# Mutating a nanobody against a putative NUDIX hydrolase

The target is a putative NUDIX hydrolase from Roseimaritima.

Target sequence: MSDSDFISQLQRKLTQPLPGRESQRISMPGLTYGRHQGPAPRAARQAAVVVMLMRKEDRWMIPVTMRPLTIKHHGGQISLPGGRIEVGESSVEAALREFEEELGLSPVDPVLCGELSPLYVYASDNSVQPIVMACQYPSEPWRPDKVEVAEIIELAVEDLRRPDAWQTGIVQKPIRACGHRDVHSQISSKHSHDPVGHISYRAPGYCCSGHRVWGATGMILAELVACLP

Starting nanobody, numbered sequentially rather than by an antibody scheme: QVQLVESGGGLVQAGGSLRLSCAASGLTSSLYTMGWFRQAPGKEREFVAAIFNTGNAYYADSVKGRFTISRDNSKNTQYLQMNSLKPEDTAVYYCAASRSGRLRSDADADYWGQGTQVTVSS

This is the structural model for those sequences.
Amino acid sequence: MSDSDFISQLQRKLTQPLPGRESQRISMPGLTYGRHQGPAPRAARQAAVVVMLMRKEDRWMIPVTMRPLTIKHHGGQISLPGGRIEVGESSVEAALREFEEELGLSPVDPVLCGELSPLYVYASDNSVQPIVMACQYPSEPWRPDKVEVAEIIELAVEDLRRPDAWQTGIVQKPIRACGHRDVHSQISSKHSHDPVGHISYRAPGYCCSGHRVWGATGMILAELVACLP
Amino acid sequence: QVQLVESGGGLVQAGGSLRLSCAASGLTSSLYTMGWFRQAPGKEREFVAAIFNTGNAYYADSVKGRFTISRDNSKNTQYLQMNSLKPEDTAVYYCAASRSGRLRSDADADYWGQGTQVTVSS
């Protein structure tokens, strides 16, 4: 299948009803990644992320980022490039801006393929619109934003499509102290952003390139794989 | 600042052909989907056809095989070739553009033209 045929078939698939929207109530996994089945609250923050498909030799690659462990939320987690949609931006514009800021390179000859199903990430109170794009594989090294990105990881589509790529594994989630003064005449809340320990639980996700891709990113990539030619 | 201007509408007999054009101005890139919607009297506006910046196109079932959408990215212009026209195709045809990757419903469109009348007589 040529690169052009692959993109055209993907574009066509993404104009049709998506598996996530149609099958969320019927075939949703038994575990959630802090995602709710219902629509996001109207007041939720609006964000966009990009799945950027890059042709490297005979493989399609997707760059993802690892957040620094020092970031209070989602430290060490694998994420797609993206962030808040600013006033006057479309979701595509926001996703491309964040891609360039986080990865340090502008996409070469970018092509818009479409959108995946939006999802609400309860842990961060974000409504996330995934955007699917393609571009040429960069001729220069990534220049990651050192504040937001600890590492850039390239996932091969071929690896995500393997029958054993999606599996339930152990995830450790940091536990943060939450101080309450529950006195009858006074209520106060105290939060520590440093973890005081960890809780382990089983969660579905991808195991790819020595990394665990779970939560919202895992769900987005699962829908993508279901839409690929 | 973005403007979409339709042209090419008119009166045609059933079985005839028309070609609609829509020129876009004020767009700074070709990373958007363009398309056509139509609204017959007393009906809701409905999707007709759309085309990605790659030239990949998709159609409503009611026009598939009779209508062909195309675009010229160098001129920011799209075209709708309408063949084998039927009286049921009578409507105001609207050019639309979306800055997202989907153009299927009114809510997907960020920009609209003023519309051009197509009337197909029996």

All structures and effects on binding described here are computed, not measured by experiment.

## 1. Asn53 to Tyr and Thr54 to Glu

Both mutations are in the binder's CDR2. Asn53 only grazes target Pro110, Val111 and Leu112, while Thr54 hydrogen-bonds to target Gln11 and rests against Val111.

Bearing these substitutions, the binder is predicted to bind much less strongly, so the starting design remains the parent. No reliable binding mode emerges, and this mutant alone cannot tell us whether one mutation or the combination is responsible.

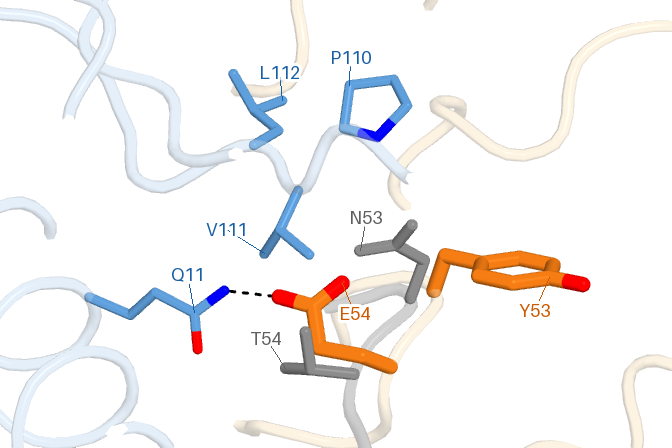
Asn53 to Tyr and Thr54 to Glu, with old side chains in gray, new ones in orange, and target Gln11, Pro110, Val111 and Leu112 in blue. Throughout, dashed lines are the polar contacts of just the one model drawn; a bond that most other predictions lack is treated as absent in the text.

## 2. Tyr58 to Gly and Arg104 to Tyr

Tyr58 in CDR2 lies against Thr15 on a target helix, and Arg104 in CDR3 just brushes the same threonine.

This mutant is expected to lose a great deal of affinity and is dropped. It cannot be placed on the target with confidence. Glycine removes the ring covering target Thr15 and loosens the backbone, which could explain the loss, although the CDR3 mutation may contribute too.

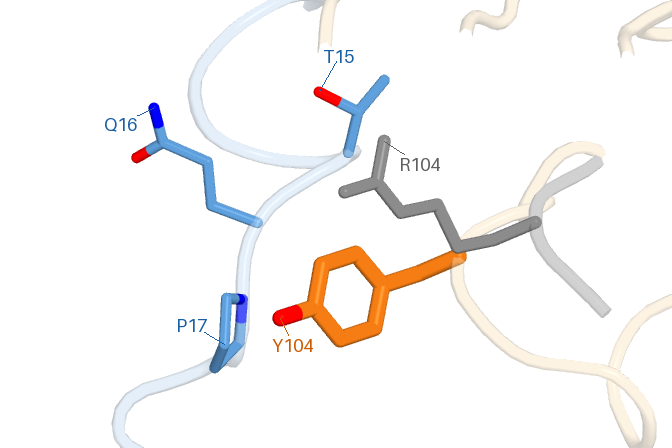
Arg104 to Tyr, shown with target Thr15, Gln16 and Pro17.

## 3. Thr54 to Glu

Binder Thr54, which contacts target Gln11 and Val111, now changes alone.

The predicted effect on binding is about neutral, and the parent stays. Glu54 keeps both the hydrogen bond and the packing, and binder Asn53 gains a hydrogen bond to the backbone of target Leu112. Glutamate presumably does threonine's job because it also offers an oxygen for bonding and carbons for packing.

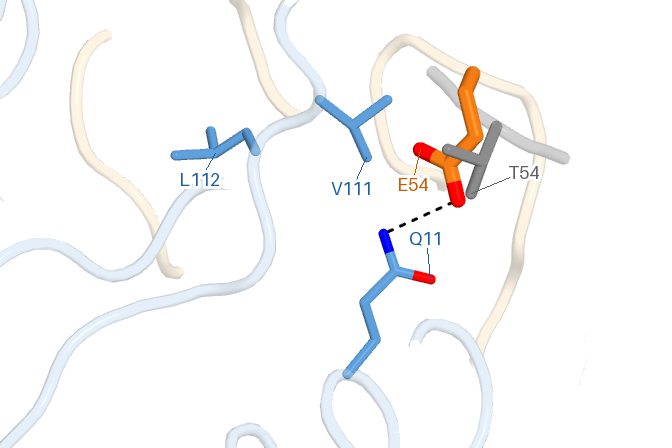
Thr54 to Glu, shown with target Gln11, Val111 and Leu112.

## 4. Phe52 to Tyr

Phe52 in CDR2 sets its ring against Gln11 and Thr15, one turn apart on the target helix. Tyrosine adds a hydroxyl to that ring.

With this substitution, the binder is predicted to bind far more weakly, and the parent is kept. There is no dependable complex to inspect. A reasonable guess is that the ring tip sits where a hydroxyl finds neither room nor a bonding partner.

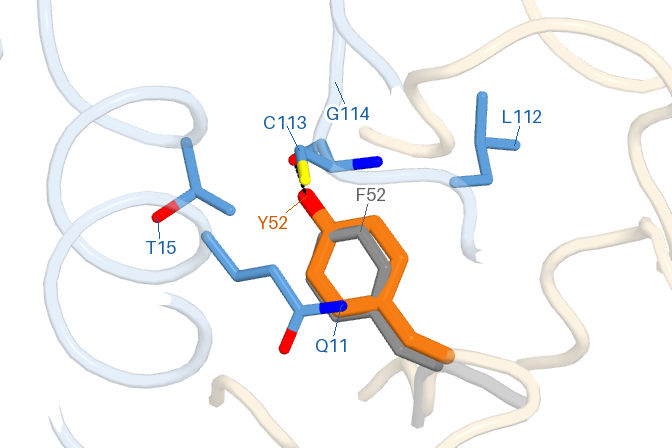
Phe52 to Tyr, shown with target Gln11, Thr15, Leu112, Cys113 and Gly114.

## 5. Thr33 to Leu and Arg99 to Leu

Thr33 in CDR1 has no lasting contact with the target. Arg99 in CDR3 hydrogen-bonds to the backbone of target Gly88, leans on Ser90 and forms a salt bridge with Glu93.

The mutant is computed to gain a great deal of affinity and becomes the parent. The binder shifts, with Leu33 against target Leu112, while binder Leu99 still touches target Ser90 and bonds to it through the backbone. Binder Tyr32 now reaches target Val92, Leu112 and Met133, and binder Leu31 lets go of that methionine. Better burial of this hydrophobic patch probably outweighs the lost salt bridge, though this comparison cannot divide the credit between the mutations.

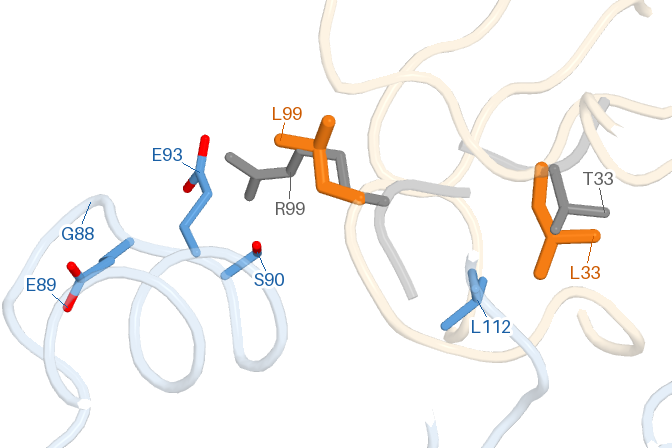
Thr33 to Leu and Arg99 to Leu, shown with target Gly88, Glu89, Ser90, Glu93 and Leu112.

## 6. Gly101 to Thr and Ser105 to Asp

In CDR3, the backbone of Gly101 hydrogen-bonds to target Glu115, and Ser105 makes no consistent contact.

The modelled effect on binding is detrimental, so neither mutation is kept. Thr101 bonds to target Glu115 and packs against it, Leu112, Gly114 and Ile131. Other contacts appear too, but binder Phe52 loses target Cys113, and binder Arg104 loses a bond to the backbone of target Thr15. The added side chain may disturb the fit nearby, or the aspartate may carry its own cost.

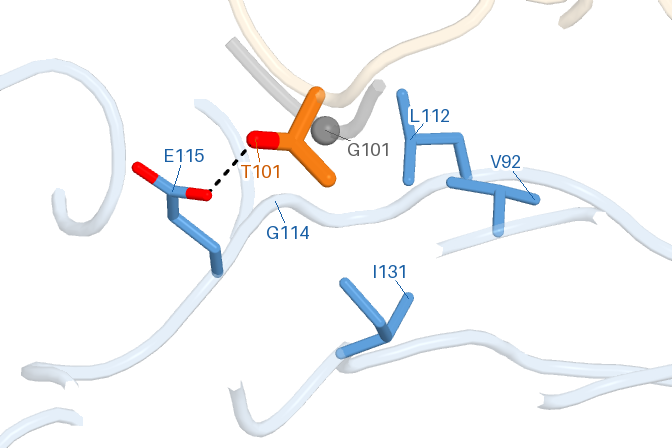
Gly101 to Thr, shown with target Val92, Leu112, Gly114, Glu115 and Ile131.

## 7. Ser105 to Trp and Asp108 to Gln

Neither of these CDR3 residues touches the target consistently in the parent.

Bearing both substitutions, the binder is predicted to bind much less strongly, and they are discarded. No convincing complex forms, and the parent's contacts do not explain why. One possibility is that these residues help shape CDR3.

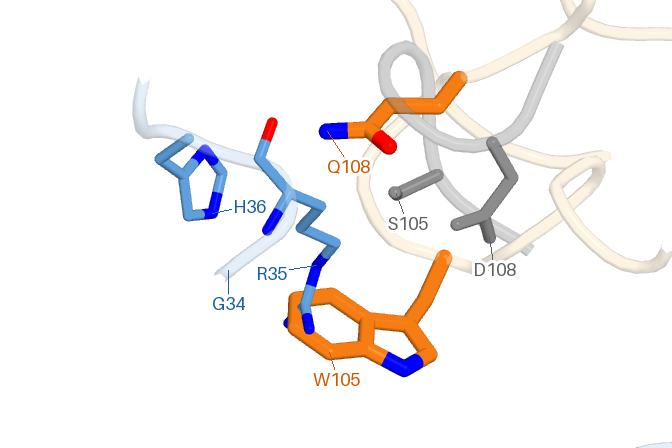
Ser105 to Trp and Asp108 to Gln, laid onto the parent's pose, with target Gly34, Arg35 and His36.

## 8. Phe52 to Ala and Tyr58 to Asp

In this parent, binder Phe52 spans target Gln11 and Thr15 on the helix and Leu112 and Cys113 on a strand. Binder Tyr58 also covers target Thr15.

The mutant is expected to lose affinity heavily and is set aside. Its placement is uncertain. Removing both rings probably strips away much of the surface that CDR2 presses against the helix.

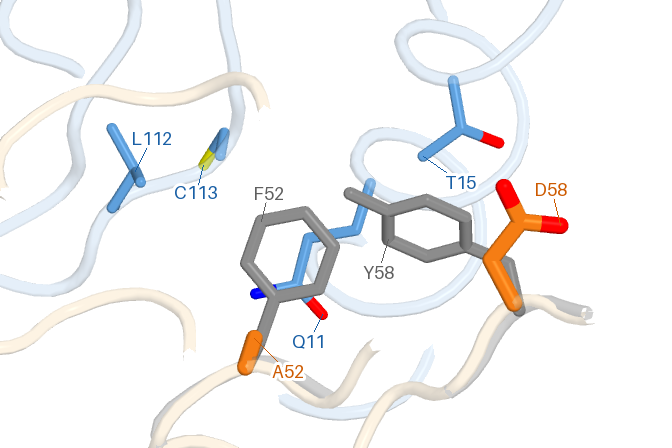
Phe52 to Ala and Tyr58 to Asp, laid onto the parent's pose, with target Gln11, Thr15, Leu112 and Cys113.

## 9. Thr54 to Glu and Leu99 to Arg

Binder Thr54 still contacts target Gln11 and Val111. Binder Leu99, which reverts to its original arginine, has packing and a backbone hydrogen bond with target Ser90.

The predicted effect on binding is favorable, making this the new parent. Glu54 preserves the threonine's contacts, and Arg99 recovers the bonds to target Gly88 and Glu93 while keeping both interactions with Ser90. Binder Tyr32 leaves the hydrophobic patch, and binder Leu31 returns to target Met133. The restored salt bridge is a plausible source of the gain, but neither mutation is tested alone on this parent.

This design also differs from the neutral mutant 3 only by Thr33 to Leu, which shows that the leucine improves predicted binding.

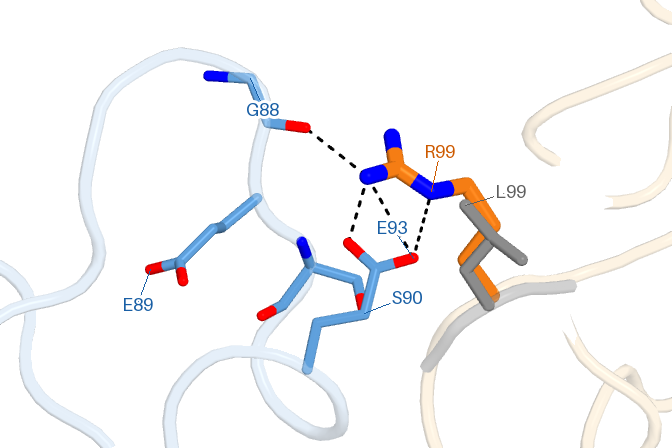
Leu99 to Arg, shown with target Gly88, Glu89, Ser90 and Glu93.

## 10. Phe52 to Glu

A carboxylate replaces the binder ring that touches target Gln11, Thr15, Leu112 and Cys113.

Carrying this substitution, the binder is modelled as binding far less strongly, so Phe52 stays. The binder adopts a different pose, in which Glu52 has no stable contact with the target. Burying a charge on this partly nonpolar surface is likely too costly.

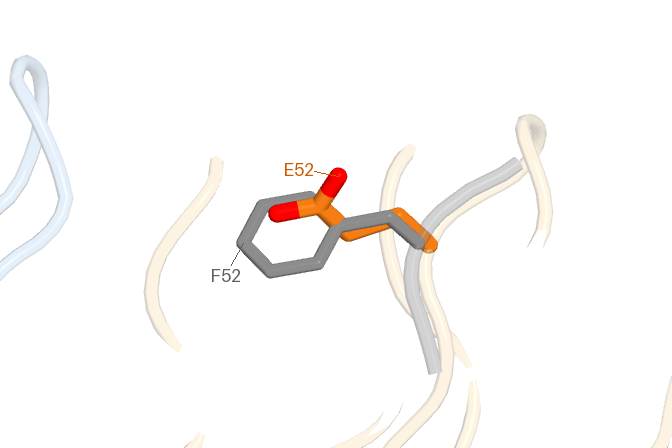
Phe52 to Glu, with the parent laid onto the new pose and no target residue near enough to draw.

## 11. Leu33 to Tyr

Leu33 in CDR1 makes a nonpolar contact with target Leu112.

The mutant is predicted to lose much of its affinity and is not carried forward. No trustworthy pose is found. Tyrosine is longer, more rigid and more polar than leucine, so it may not fit the space over the target strand.

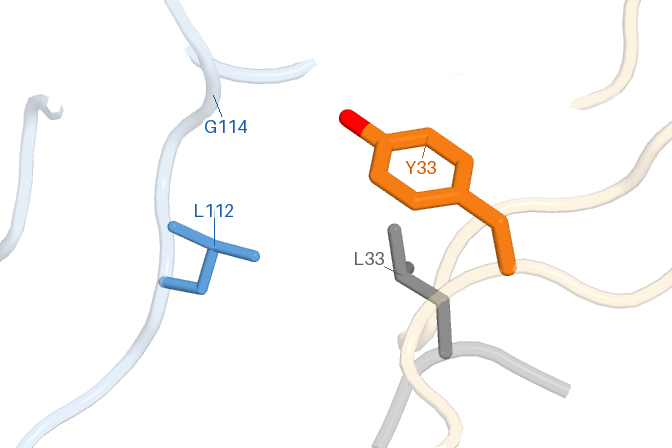
Leu33 to Tyr, shown with target Leu112 and Gly114.

## 12. Leu31 to Glu and Tyr58 to Glu

Leu31 in CDR1 nestles against target Pro110 and Met133, and Tyr58 in CDR2 lies on target Thr15.

The computed effect on binding is strongly detrimental, and the parent stands. The mutant has no well-defined position on the target. Both mutations put charge where an uncharged side chain packs, so either could be responsible.

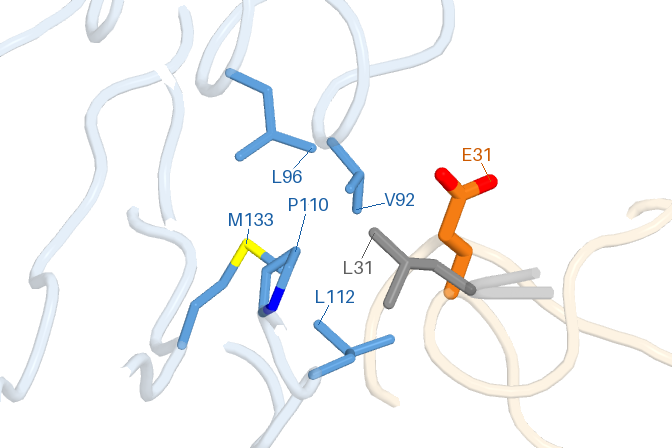
Leu31 to Glu, shown with target Val92, Leu96, Pro110, Leu112 and Met133.

## 13. Asn56 to Arg

Asn56 in CDR2 touches target Ser8 and hydrogen-bonds to Gln11 on the same helix.

With arginine here, the binder is expected to bind less strongly, so Asn56 is retained. Arg56 stretches along target Gln11, Ser8 and Ser4 and hydrogen-bonds to Ser4, but no longer to Gln11. Binder Arg104 also gains a bond to the backbone of target Thr15. These additions may not repay the cost of losing the glutamine bond and ordering a long, flexible side chain.

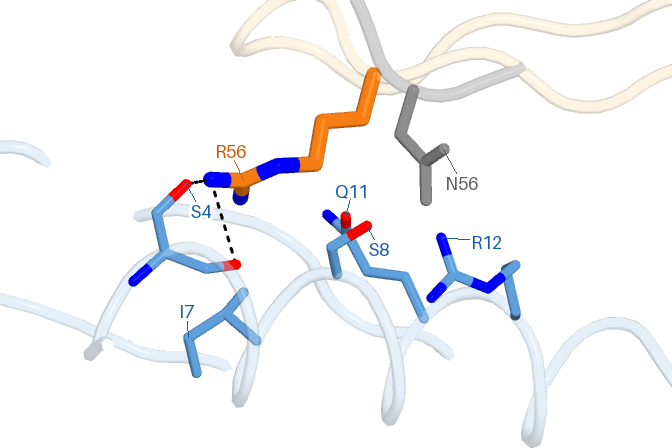
Asn56 to Arg, shown with target Ser4, Ile7, Ser8, Gln11 and Arg12.

## 14. Gly101 to Leu and Asp108 to Asn

Binder Gly101 bonds through its backbone to target Glu115, while binder Asp108 has no regular partner on the target.

This mutant is predicted to suffer a large loss of affinity and is dropped. Leu101 touches target Val92, Leu112, Gly114, Glu115 and Ile131. However, binder Leu31 loses target Met133, binder Leu33 loses target Leu112, and binder Arg99 loses its backbone bond to target Ser90. As in mutant 6, bulk at position 101 seems to displace existing contacts, although a second mutation again clouds the comparison.

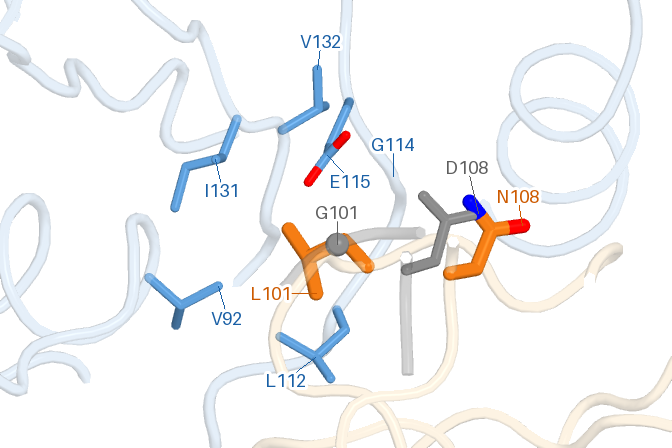
Gly101 to Leu and Asp108 to Asn, shown with target Val92, Leu112, Gly114, Glu115, Ile131 and Val132.

## 15. Asn53 to Tyr

Asn53 in CDR2 makes no persistent contact with the target in this parent.

The predicted effect on binding is favorable, and the mutant becomes the parent. Tyr53 makes no persistent contact either, but binder Leu31 now also packs against target Val111 and Leu112, and binder Asn56 against target Gln11. The benefit therefore looks indirect, perhaps through the way CDR1 and CDR2 settle together.

Mutant 1 has the same Tyr53 and Glu54 and differs only in having Thr33. The value of this pair apparently depends on Leu33 being in place.

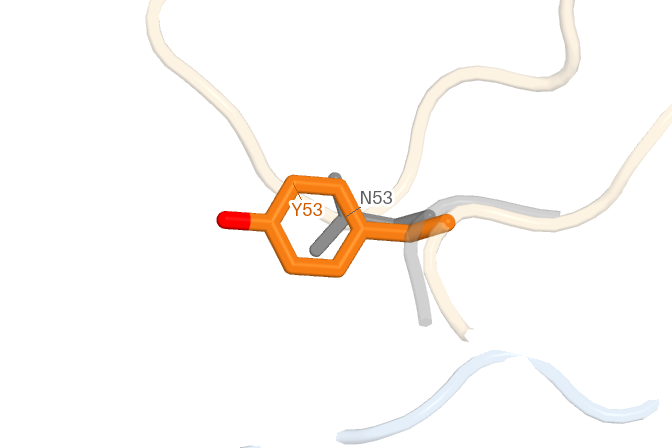
Asn53 to Tyr, with no target residue near enough to draw.

## 16. Phe52 to Asn and Asn56 to Thr

Binder Phe52 still bridges the target helix and strand. Binder Asn56 hydrogen-bonds to target Ser8 and Gln11 and packs against the latter.

Bearing these substitutions, the binder is predicted to bind far less strongly, and the parent is unchanged. No credible complex is obtained. The result fits the other replacements of Phe52, though losing the bonds of Asn56 could add to it.

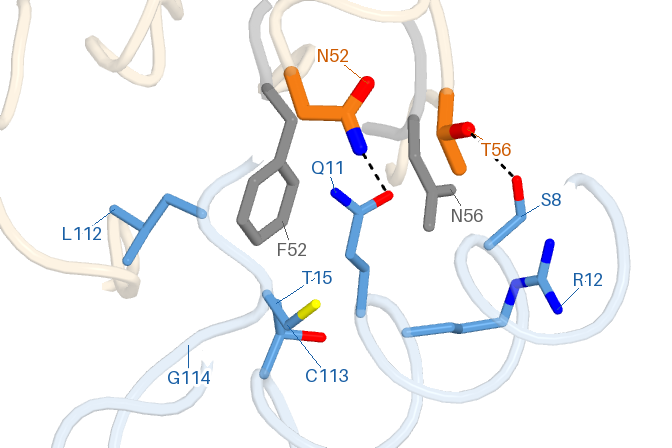
Phe52 to Asn and Asn56 to Thr, shown with target Ser8, Gln11, Arg12, Thr15, Leu112, Cys113 and Gly114.

## The best design and what the target wants

The best design is mutant 15, which carries Thr33 to Leu, Asn53 to Tyr and Thr54 to Glu. It is predicted to bind far more strongly than the starting nanobody, with a confidently modelled interface.

Final sequence: QVQLVESGGGLVQAGGSLRLSCAASGLTSSLYLMGWFRQAPGKEREFVAAIFYEGNAYYADSVKGRFTISRDNSKNTQYLQMNSLKPEDTAVYYCAASRSGRLRSDADADYWGQGTQVTVSS

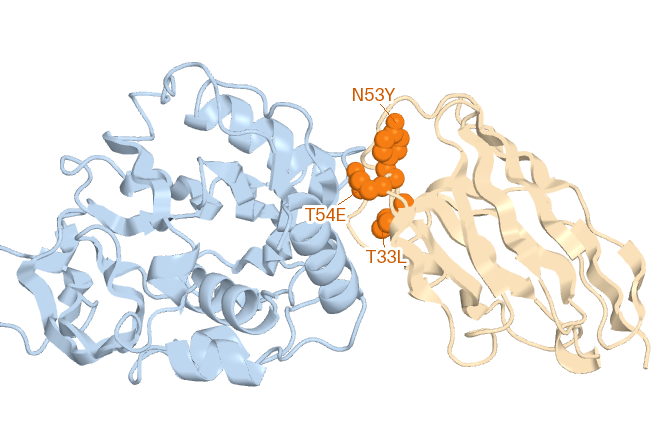
The whole final complex, with the target in pale blue, the binder in pale orange and side chains that differ from the start as orange spheres.

The predictions favor a nonpolar center. Binder Leu31 covers target Pro110, Val111, Leu112 and Met133, and binder Leu33 joins it on target Leu112, where leucine does better than threonine or tyrosine. Binder Phe52 links that strand to target Gln11 and Thr15, and every mutant replacing it fares far worse, even with tyrosine. Binder Tyr58 on target Thr15 also looks worth keeping, although it, like Leu31, is only changed alongside another residue.

Around this center, the predictions favor well-matched polar groups. Target Gln11 accepts threonine or glutamate at binder position 54, and the helix prefers asparagine to arginine at binder position 56. Binder Arg99 and Arg102 form salt bridges with target Glu93 and Glu115, respectively, and binder Gly101 reaches the latter with its backbone. Tyrosine at binder position 53 helps in the presence of Leu33, apparently indirectly.

The predictions argue against acidic residues at binder positions 31, 52 and 58, most clearly at 52, and suggest caution with bulk at 101 or changes at 105 and 108. They also discourage adding contacts at the expense of those already in place.